Tuning a nanobody against NADH-quinone oxidoreductase subunit C

The target is subunit C of NADH-quinone oxidoreductase, a respiratory enzyme, from Bacillaceae. The site addressed by our nanobody combines helices and loops, with exposed hydrophobic side chains beside charged ones.

Target sequence, possibly one domain of the protein: MSEHLLNLVKETIQNQHGEEAVEEADMNFEKPFITIWSEHWTHSLAETLRDGDEFRFDFLSCLTGVDYEEHMEVVYNFYSFPHDQYLYLKVKTPRTSPSVISVQPLWKTANWHEREAYDLLGINFSGHPNLKRILLQDEWEGHPLRKDYVTDKKAMGLE

Starting nanobody: QVQLQESGGGLVQPGGSLRLSCAASGSTFGPDYMGWYRQVPGKERELVATILSTGITIFADSARGRFTISRGNAKNTVYLQMNNLKPEDTAVYYCWSLSYDEFGERTWGQGTQVTVSS

Computed backbone of the complex, before any changes:
């Protein structure tokens, strides 16, 4: 079942964006995951995953940003209640001016998770209705979960 | 609607310690995010500390190394342990919370006064 879903999602992406669009497609602890670059994460693909009869991923349980130094990722954990299916989607974006589409129009729970990733990592979510800091104040310098974030401990005379 | 109640403020000498508490009510599982801001008269509120949904803590530079933030086991209470207090820490300290179903708007407590003076 899960391997069938993996192949179906892979084929769907490849039909929309070409065979090379899928960077990785594999199973992690019996759950399918797929890795693509942000240029292939489109509103049309997202609508297909949410609304397509064979997918019906109506629930987004997790959205998180990850800093890998050479690039950034947004990781989505999708679930389909109708089909009892899971999908991990990893969307890579360049570290310089990192950006992916907002999925908030399709999964409303993404609103705050996208703002959190923007706030703490500086990832842009194009099309978000109100993309601004949610945890830190507007004057806060930098994005504290980035690996190149400089703490102020040296300036406080401890280093 | 979540309601926040701060306690633990007061007068303390430089170098002393205080522990602030904030209890959330009106939610079965507590808010998703909780933290502390402070306000010196005539200035804007500034973040002191926050605790993320992942458990990661973030501190303003003025608090780092001196303050700690934690949540109670039931996740409806947040604590700010303030050590080695300085006169510049004198402010009204506000608890805040945020939950996903609140449309990204923070809920604030009424504040508790911390005064560091000899």
């Amino acid at each position: 079942m899960s391997e069938h879903l993996l192949n179906l999602v892979k084929e769907t992406i490849q039909n929309q964006h070409g065979e090379e669009a899928v960077e990785e497609a594999d199973m992690n602890f019996e759950k399918p995951f797929i890795t693509i670059w942000s240029e292939h994460w489109t509103h049309s693909l997202a609508e297909t995953l949410r609304d397509g009869d064979e997918f019906r991923f109506d629930f987004l349980s997790c959205l998180t940003g990850v800093d890998y130094e050479e690039h950034m990722e947004v990781v989505y954990n999708f679930y389909s209640f109708p089909h009892d299916q899971y999908l991990y989607l990893k969307v890579k974006t360049p570290r310089t001016s990192p950006s992916v589409i907002s999925v908030q129009p399709l999964w409303k729970t993404a609103n705050w998770h996208e703002r959190e990733a923007y706030d703490l990592l500086g990832i842009n979510f194009s099309g978000h209705p109100n993309l601004k800091r949610i945890l830190l104040q507007d004057e806060w310098e930098g994005h504290p979960l980035r690996k190149d974030y400089v703490t102020d401990k040296k300036a406080m005379g401890l280093e | 609607q979540v309601q926040l109640q701060e306690s633990g403020g007061g007068l303390v000498q430089p170098g002393g310690s205080l522990r602030l508490s904030c209890a959330a009510s009106g939610s079965t599982f507590g808010p998703d995010y909780m933290g502390w801001y402070r306000q010196v008269p005539g200035k804007e509120r500034e973040l002191v500390a926050t605790i993320l949904s992942t458990g990661i803590t973030i501190f303003a530079d003025s608090a780092r190394g001196r303050f700690t933030i934690s949540r109670g086991n039931a996740k409806n209470t947040v604590y700010l342990q303030m050590n080695n207090l300085k006169p510049e820490d004198t402010a009204v300290y506000y608890c805040w919370s945020l939950s996903y179903d609140e449309f990204g708007e923070r809920t604030w407590g009424q504040g508790t006064q911390v005064t560091v003076s000899s």

All structures and outcomes here come from computation, and none is measured experimentally. Numbering is sequential along each chain and follows no antibody scheme.

On the target, a helical stretch presents Trp112, His113, Arg115, Glu116 and Leu120, while loops supply Ile134 to Gln137, Trp140, Pro144 and Leu145. Mutations are always in the binder, and each step is compared with the reference, the best design so far.

The first step makes p.Tyr100Ile, p.Asp101Trp and p.Gly104Ile in the binder's CDR3 loop. Tyr100 rests against target Trp112 and His113, Asp101 grazes Trp112, and Gly104 lightly touches Trp112, Arg115 and Ile134. Predicted affinity decreases sharply. The variant cannot be placed reliably on the target, so its contacts are unknown. Losing the aromatic ring while adding bulk nearby may disturb the loop, but no single mutation can be blamed.

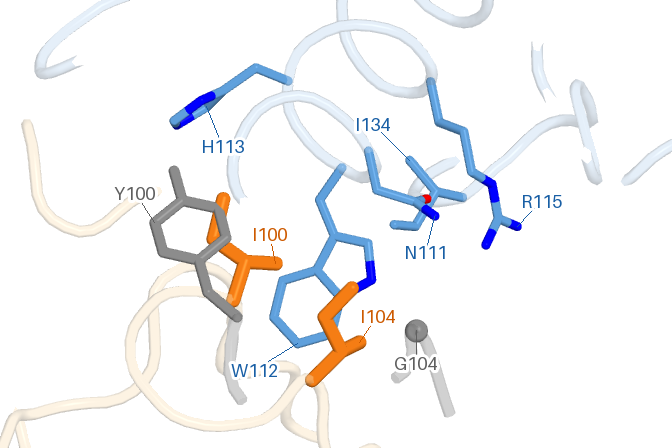
Mutations p.Gly104Ile and p.Tyr100Ile, laid onto the earlier pose near target Trp112, His113 and Ile134, with old side chains gray, new ones orange and target residues blue. Here and below, any dashes link polar atoms that lie close in one sampled model; a bond that most other predictions lack is treated as absent in the text.

Next, p.Leu98Phe changes a CDR3 leucine that lies against target Ile134. The mutation is disfavored by the calculation. Again no dependable pose emerges, and one possibility is that the rigid ring is too large for this space.

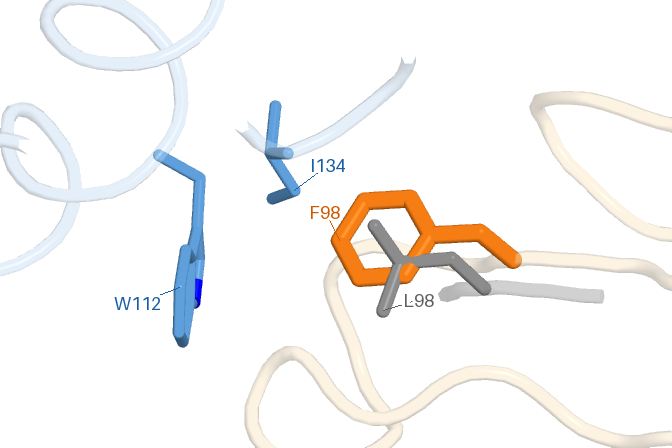
Mutation p.Leu98Phe beside target Trp112 and Ile134.

The third step pairs p.Leu98Ile with p.Tyr100Lys, altering the contact with target Ile134 and the one with Trp112 and His113. Predicted affinity is essentially unchanged, and the starting design remains the reference. Ile98 still meets Ile134, as suits a similarly sized aliphatic residue, whereas Lys100 only brushes Trp112. The contacts do not explain why losing the tyrosine's packing costs so little.

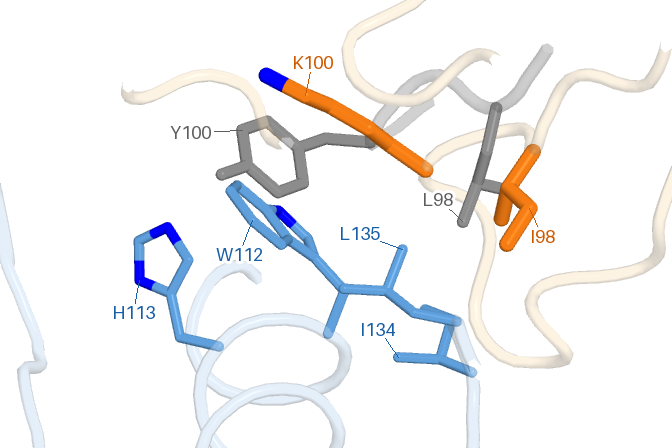
Mutations p.Tyr100Lys and p.Leu98Ile with target Trp112, His113, Ile134 and Leu135.

With p.Phe103Glu, a CDR3 ring that only skims target Trp112 becomes an acid. The modelled interface holds level, and the mutation is not kept. Glu103 makes the same marginal contact, suggesting that this position contributes little direct packing.

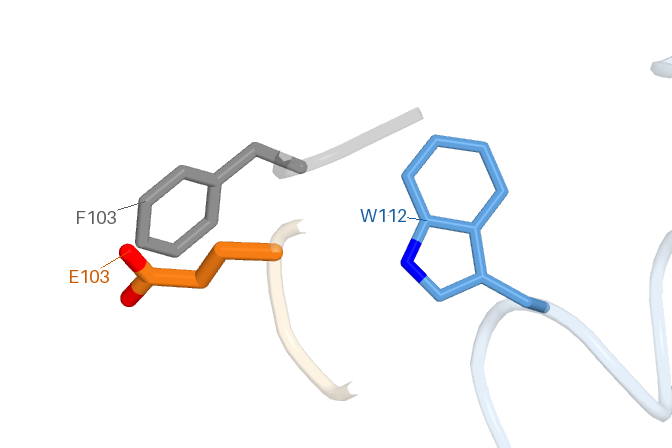
Mutation p.Phe103Glu near target Trp112.

The fifth step combines p.Tyr33His in CDR1 with p.Phe103Asp and p.Arg106Lys in CDR3. Tyr33 hydrogen-bonds to target Glu116 and packs against it and Leu135. Phe103 skims Trp112, and Arg106 donates a hydrogen bond to the target backbone at Ile134. Predicted affinity increases greatly, and all three mutations enter the reference. His33 keeps the Glu116 bond and Leu135 contact, Lys106 keeps the backbone bond, and Asp103 stays peripheral. Binder Arg45 gains a backbone hydrogen bond with target Gln137. Smaller side chains may supply the same bonds with an easier fit, but such similar contacts do not account for the size of the gain.

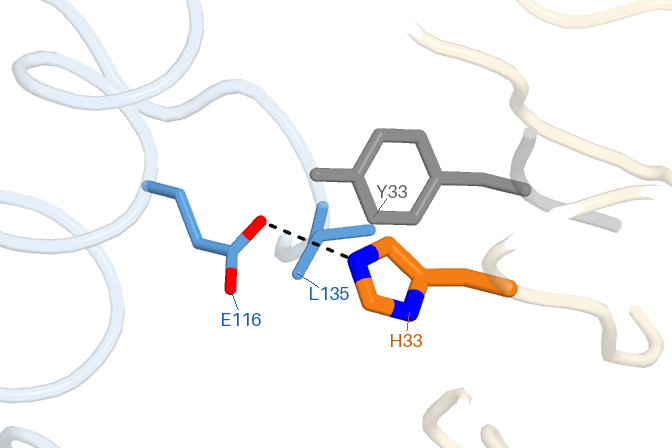
Mutation p.Tyr33His with target Glu116 and Leu135.

In CDR2, p.Leu52Ala shortens a side chain that sits against target Leu120. The modelled interface deteriorates markedly. Ala52 has no lasting contact with the target. Binder Arg64 no longer lies close to the like charge of target Lys153, but the lost hydrophobic cover apparently matters more.

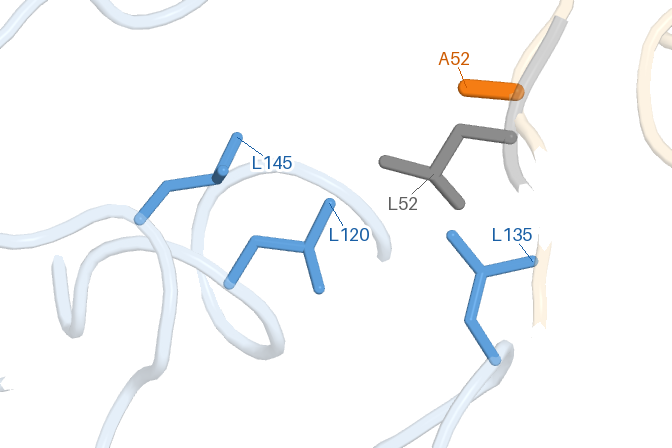
Mutation p.Leu52Ala among target Leu120, Leu135 and Leu145.

The seventh step makes p.Phe59Trp in CDR2, plus p.Leu98Gly and p.Gly104Tyr. Phe59 just reaches target Trp140, Leu98 packs against Ile134 and Leu135, and Gly104 grazes Trp112 and Ile134. The set is strongly disfavored by the calculation. Trp59 stays marginal and Tyr104 settles against Trp112 and Ile134, but Gly98 loses steady contact. In the framework, Tyr37 trades its contact with target Gln137 for a bond to the Leu135 backbone, Arg45 loses its Gln137 bond, and Leu47 leaves target Leu136. Removing the leucine plausibly leaves a hydrophobic gap, although this step does not isolate it.

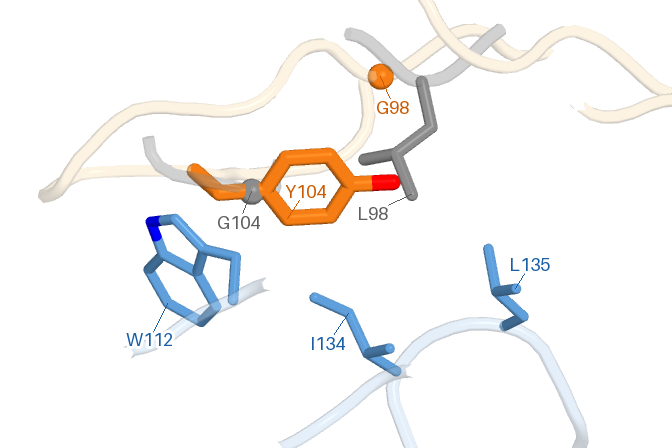
Mutations p.Gly104Tyr and p.Leu98Gly with target Trp112, Ile134 and Leu135.

Now consider p.Glu102Gly with p.Gly104Ile, both in CDR3. Glu102 has no consistent target partner, and Gly104 lies at the edge of target Trp112 and Ile134. The pair is expected to enhance affinity and is carried forward. Both new residues merely brush Trp112, and the bond from binder Arg45 is lost. However, the unmutated binder Glu105 now packs against Trp112 and forms a salt bridge with target Arg115. The mutations probably act by reshaping the loop so that a neighbor can engage.

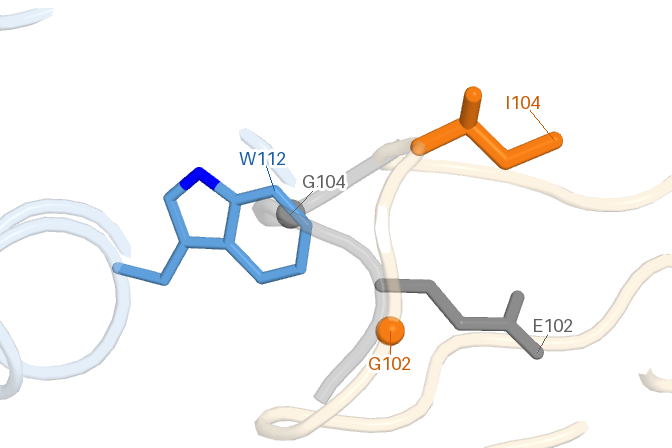
Mutations p.Gly104Ile and p.Glu102Gly near target Trp112, with the earlier binder laid onto the variant's pose.

The ninth step is p.Tyr100Arg. In this reference, Tyr100 covers target Trp112 and His113 and also hydrogen-bonds to Glu116. Predicted affinity decreases. Arg100 keeps only the Trp112 contact and forms no salt bridge with Glu116. Binder Ile58 gains contact with target Leu136, while Glu105 comes off Trp112. A positive charge seems to earn nothing here, which also fits the lack of gain with lysine.

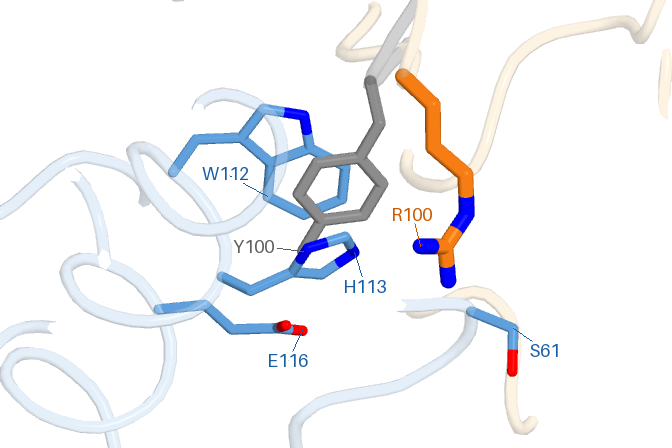
Mutation p.Tyr100Arg with target Trp112, His113 and Glu116.

The tenth step brings together p.His33Tyr, p.Ser99Trp and p.Tyr100Met. His33 bonds to target Glu116 and packs against it and Leu135, Ser99 in CDR3 grazes Trp112, and Tyr100 engages Trp112, His113 and Glu116. The calculation shows no clear preference, so the reference stands. Tyr33 reproduces the histidine's contacts, Trp99 remains peripheral, and Met100 packs against all three of the tyrosine's partners. Binder Leu52 gains target Leu145, and Ile58 replaces Leu47 against target Leu136. A level result can mean either small effects or opposing ones.

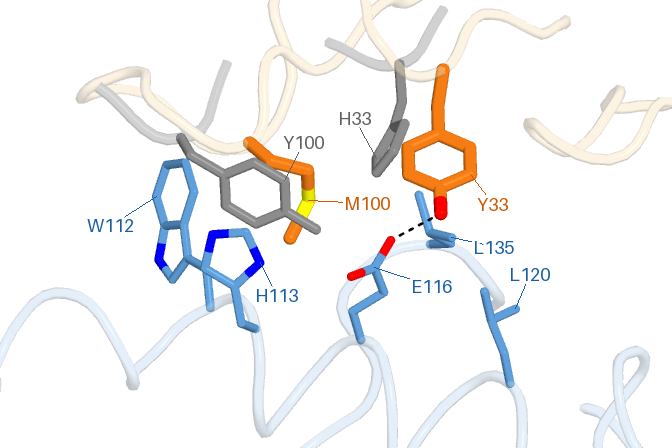
Mutations p.Tyr100Met and p.His33Tyr with target Trp112, His113, Glu116 and Leu135.

Next comes p.Tyr100Met alone, removing the ring on target Trp112 and His113 and the hydrogen bond to Glu116. The modelled interface improves, and Met100 joins the reference. It packs against all three residues, while binder Leu98 gains target Leu135 and His33 stops packing against Glu116 but keeps its bond. A flexible, uncharged side chain may follow this helix surface well enough to outweigh a lost hydrogen bond. By comparison, p.His33Tyr, p.Ser99Trp or both appear to cancel this benefit in the previous step.

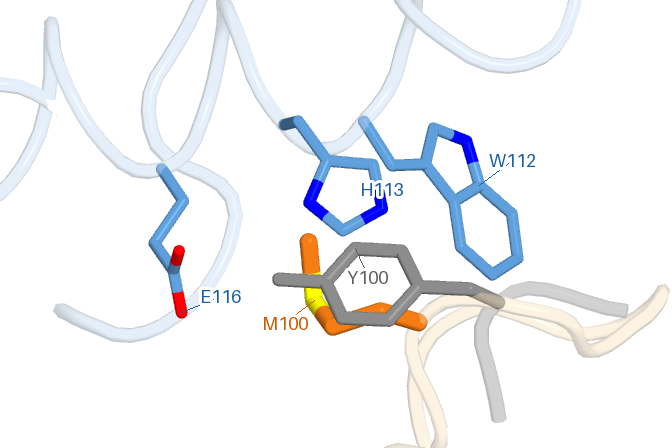
Mutation p.Tyr100Met with target Trp112, His113 and Glu116.

The twelfth step makes p.His33Tyr, p.Met100His and p.Ile104Gly. His33 contacts target Glu116 and Leu135, Met100 spans Trp112, His113 and Glu116, and Ile104 lightly touches Trp112. The combination is expected to reduce affinity substantially. Tyr33 and His100 both hydrogen-bond to Glu116 and retain most of the packing, and Gly104 makes only glancing contacts. Yet binder Glu105 loses both Trp112 and Arg115, and Lys106 loses a bond to the target backbone at Leu135. This fits the idea that Ile104 helps to position the loop, without proving it.

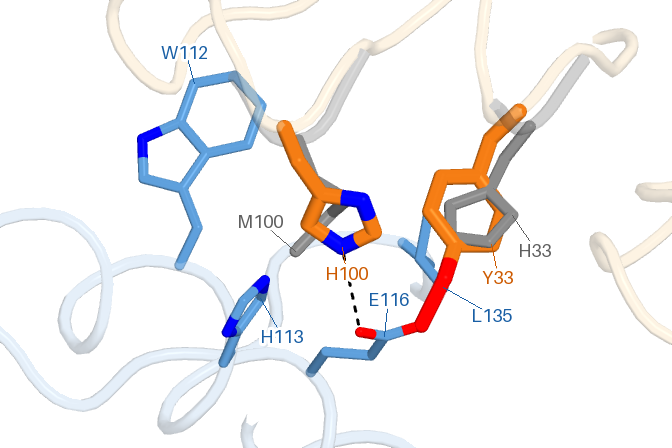
Mutations p.Met100His and p.His33Tyr with target Trp112, His113, Glu116 and Leu135.

Another step couples p.His33Tyr, at the contact with target Glu116 and Leu135, to p.Met100Trp, at the contact with Trp112, His113 and Glu116. Predicted affinity decreases steeply. Tyr33 keeps the Glu116 bond and also reaches Trp112, while Trp100 lies against target Thr109 and Trp112, leaving His113 and Glu116. Binder Leu98 loses Leu135, and Glu105 again loses both partners. Two larger rings may crowd the helix and displace CDR3.

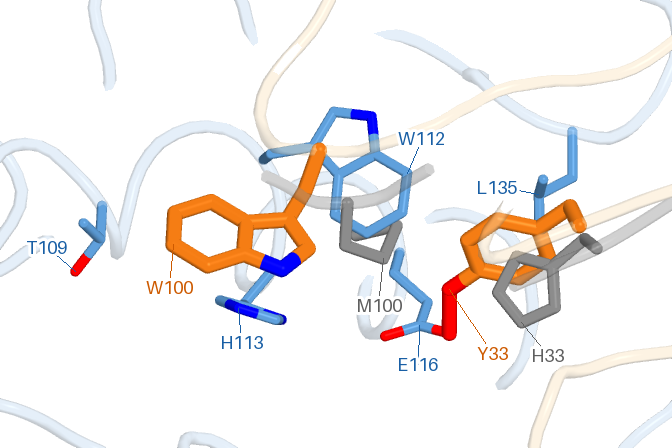
Mutations p.Met100Trp and p.His33Tyr with target Thr109, Trp112, Glu116 and Leu135.

The fourteenth step is p.Ile104Trp with p.Glu105Tyr. Ile104 only skims target Trp112, whereas Glu105 rests on it and pairs with Arg115. The modelled interface deteriorates severely. Trp104 packs against Trp112 and Ile134, but Tyr105 finds no stable partner. Binder Leu98 comes off Trp112, and Met100 off His113 and Glu116. The new aromatic contact seems a poor exchange for the salt bridge and the surrounding fit.

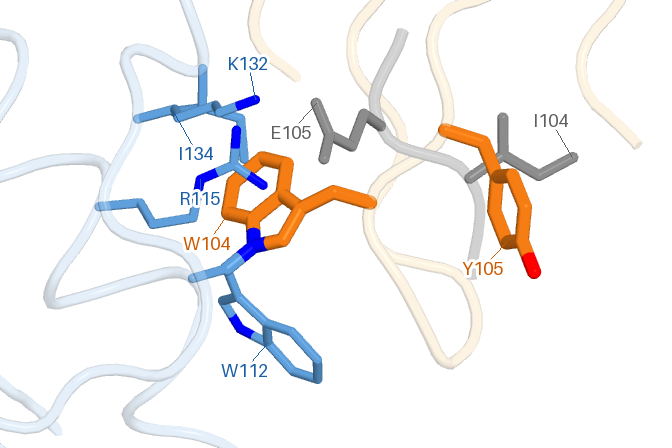
Mutations p.Ile104Trp and p.Glu105Tyr with target Trp112, Arg115 and Ile134.

With p.Asp103Ser and p.Lys106Arg, we change a residue that grazes target Trp112 and one that hydrogen-bonds to the backbone of both Ile134 and Leu135. The pair is heavily disfavored by the calculation. Ser103 stays marginal, Arg106 bonds only to Ile134, and binder Glu105 loses its packing and salt bridge. Lysine's compact amino group may suit these backbone carbonyls better, though the loss of Asp103 could also alter the loop.

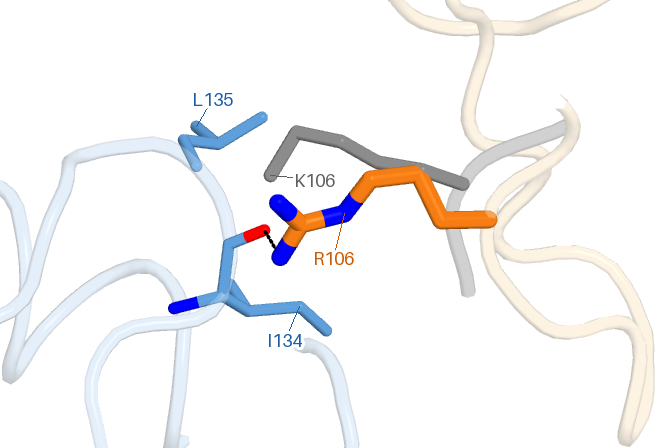
Mutation p.Lys106Arg beside target Ile134 and Leu135.

The best design overall comes from the eleventh step and carries p.Tyr33His, p.Tyr100Met, p.Glu102Gly, p.Phe103Asp, p.Gly104Ile and p.Arg106Lys. Its interface is modelled with confidence, and its predicted affinity is far above that of the start.

Final nanobody: QVQLQESGGGLVQPGGSLRLSCAASGSTFGPDHMGWYRQVPGKERELVATILSTGITIFADSARGRFTISRGNAKNTVYLQMNNLKPEDTAVYYCWSLSMDGDIEKTWGQGTQVTVSS

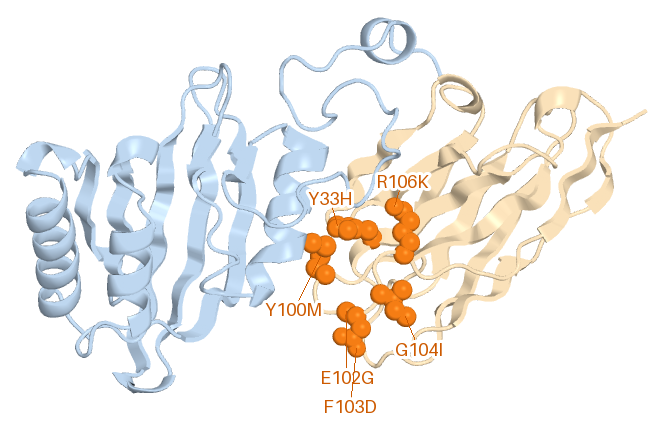
The whole final complex, with the target pale blue, the binder pale orange and side chains that differ from the start as orange spheres.

Against this target, the predictions favor a hydrophobic surface with a few well-placed polar groups. On the helical stretch, they favor flexible Met100 across target Trp112, His113 and Glu116, a hydrogen-bonding residue such as His33 facing Glu116, and acidic Glu105 paired with Arg115. That salt bridge appears when Gly102 and Ile104 are introduced together. Along the target's loop, they favor a medium aliphatic residue at binder position 98 against Ile134, and Lys106, in the company of Asp103, bonding to the backbone.

Binder Tyr37, Leu47, Ile56, Ile58, Ala60 and Trp96 complete the modelled cover of the target's loops, and Arg64 lies against target Lys153 and Lys154, though none of these is tested by mutation. Leucine is much preferred to alanine at binder position 52, even though it is not among the final design's main contacts. The predictions argue against phenylalanine at 98, arginine at 100, and combinations that strip the side chain from 98, put tryptophan at 100 or large rings at 104, or pull Glu105 away from target Arg115.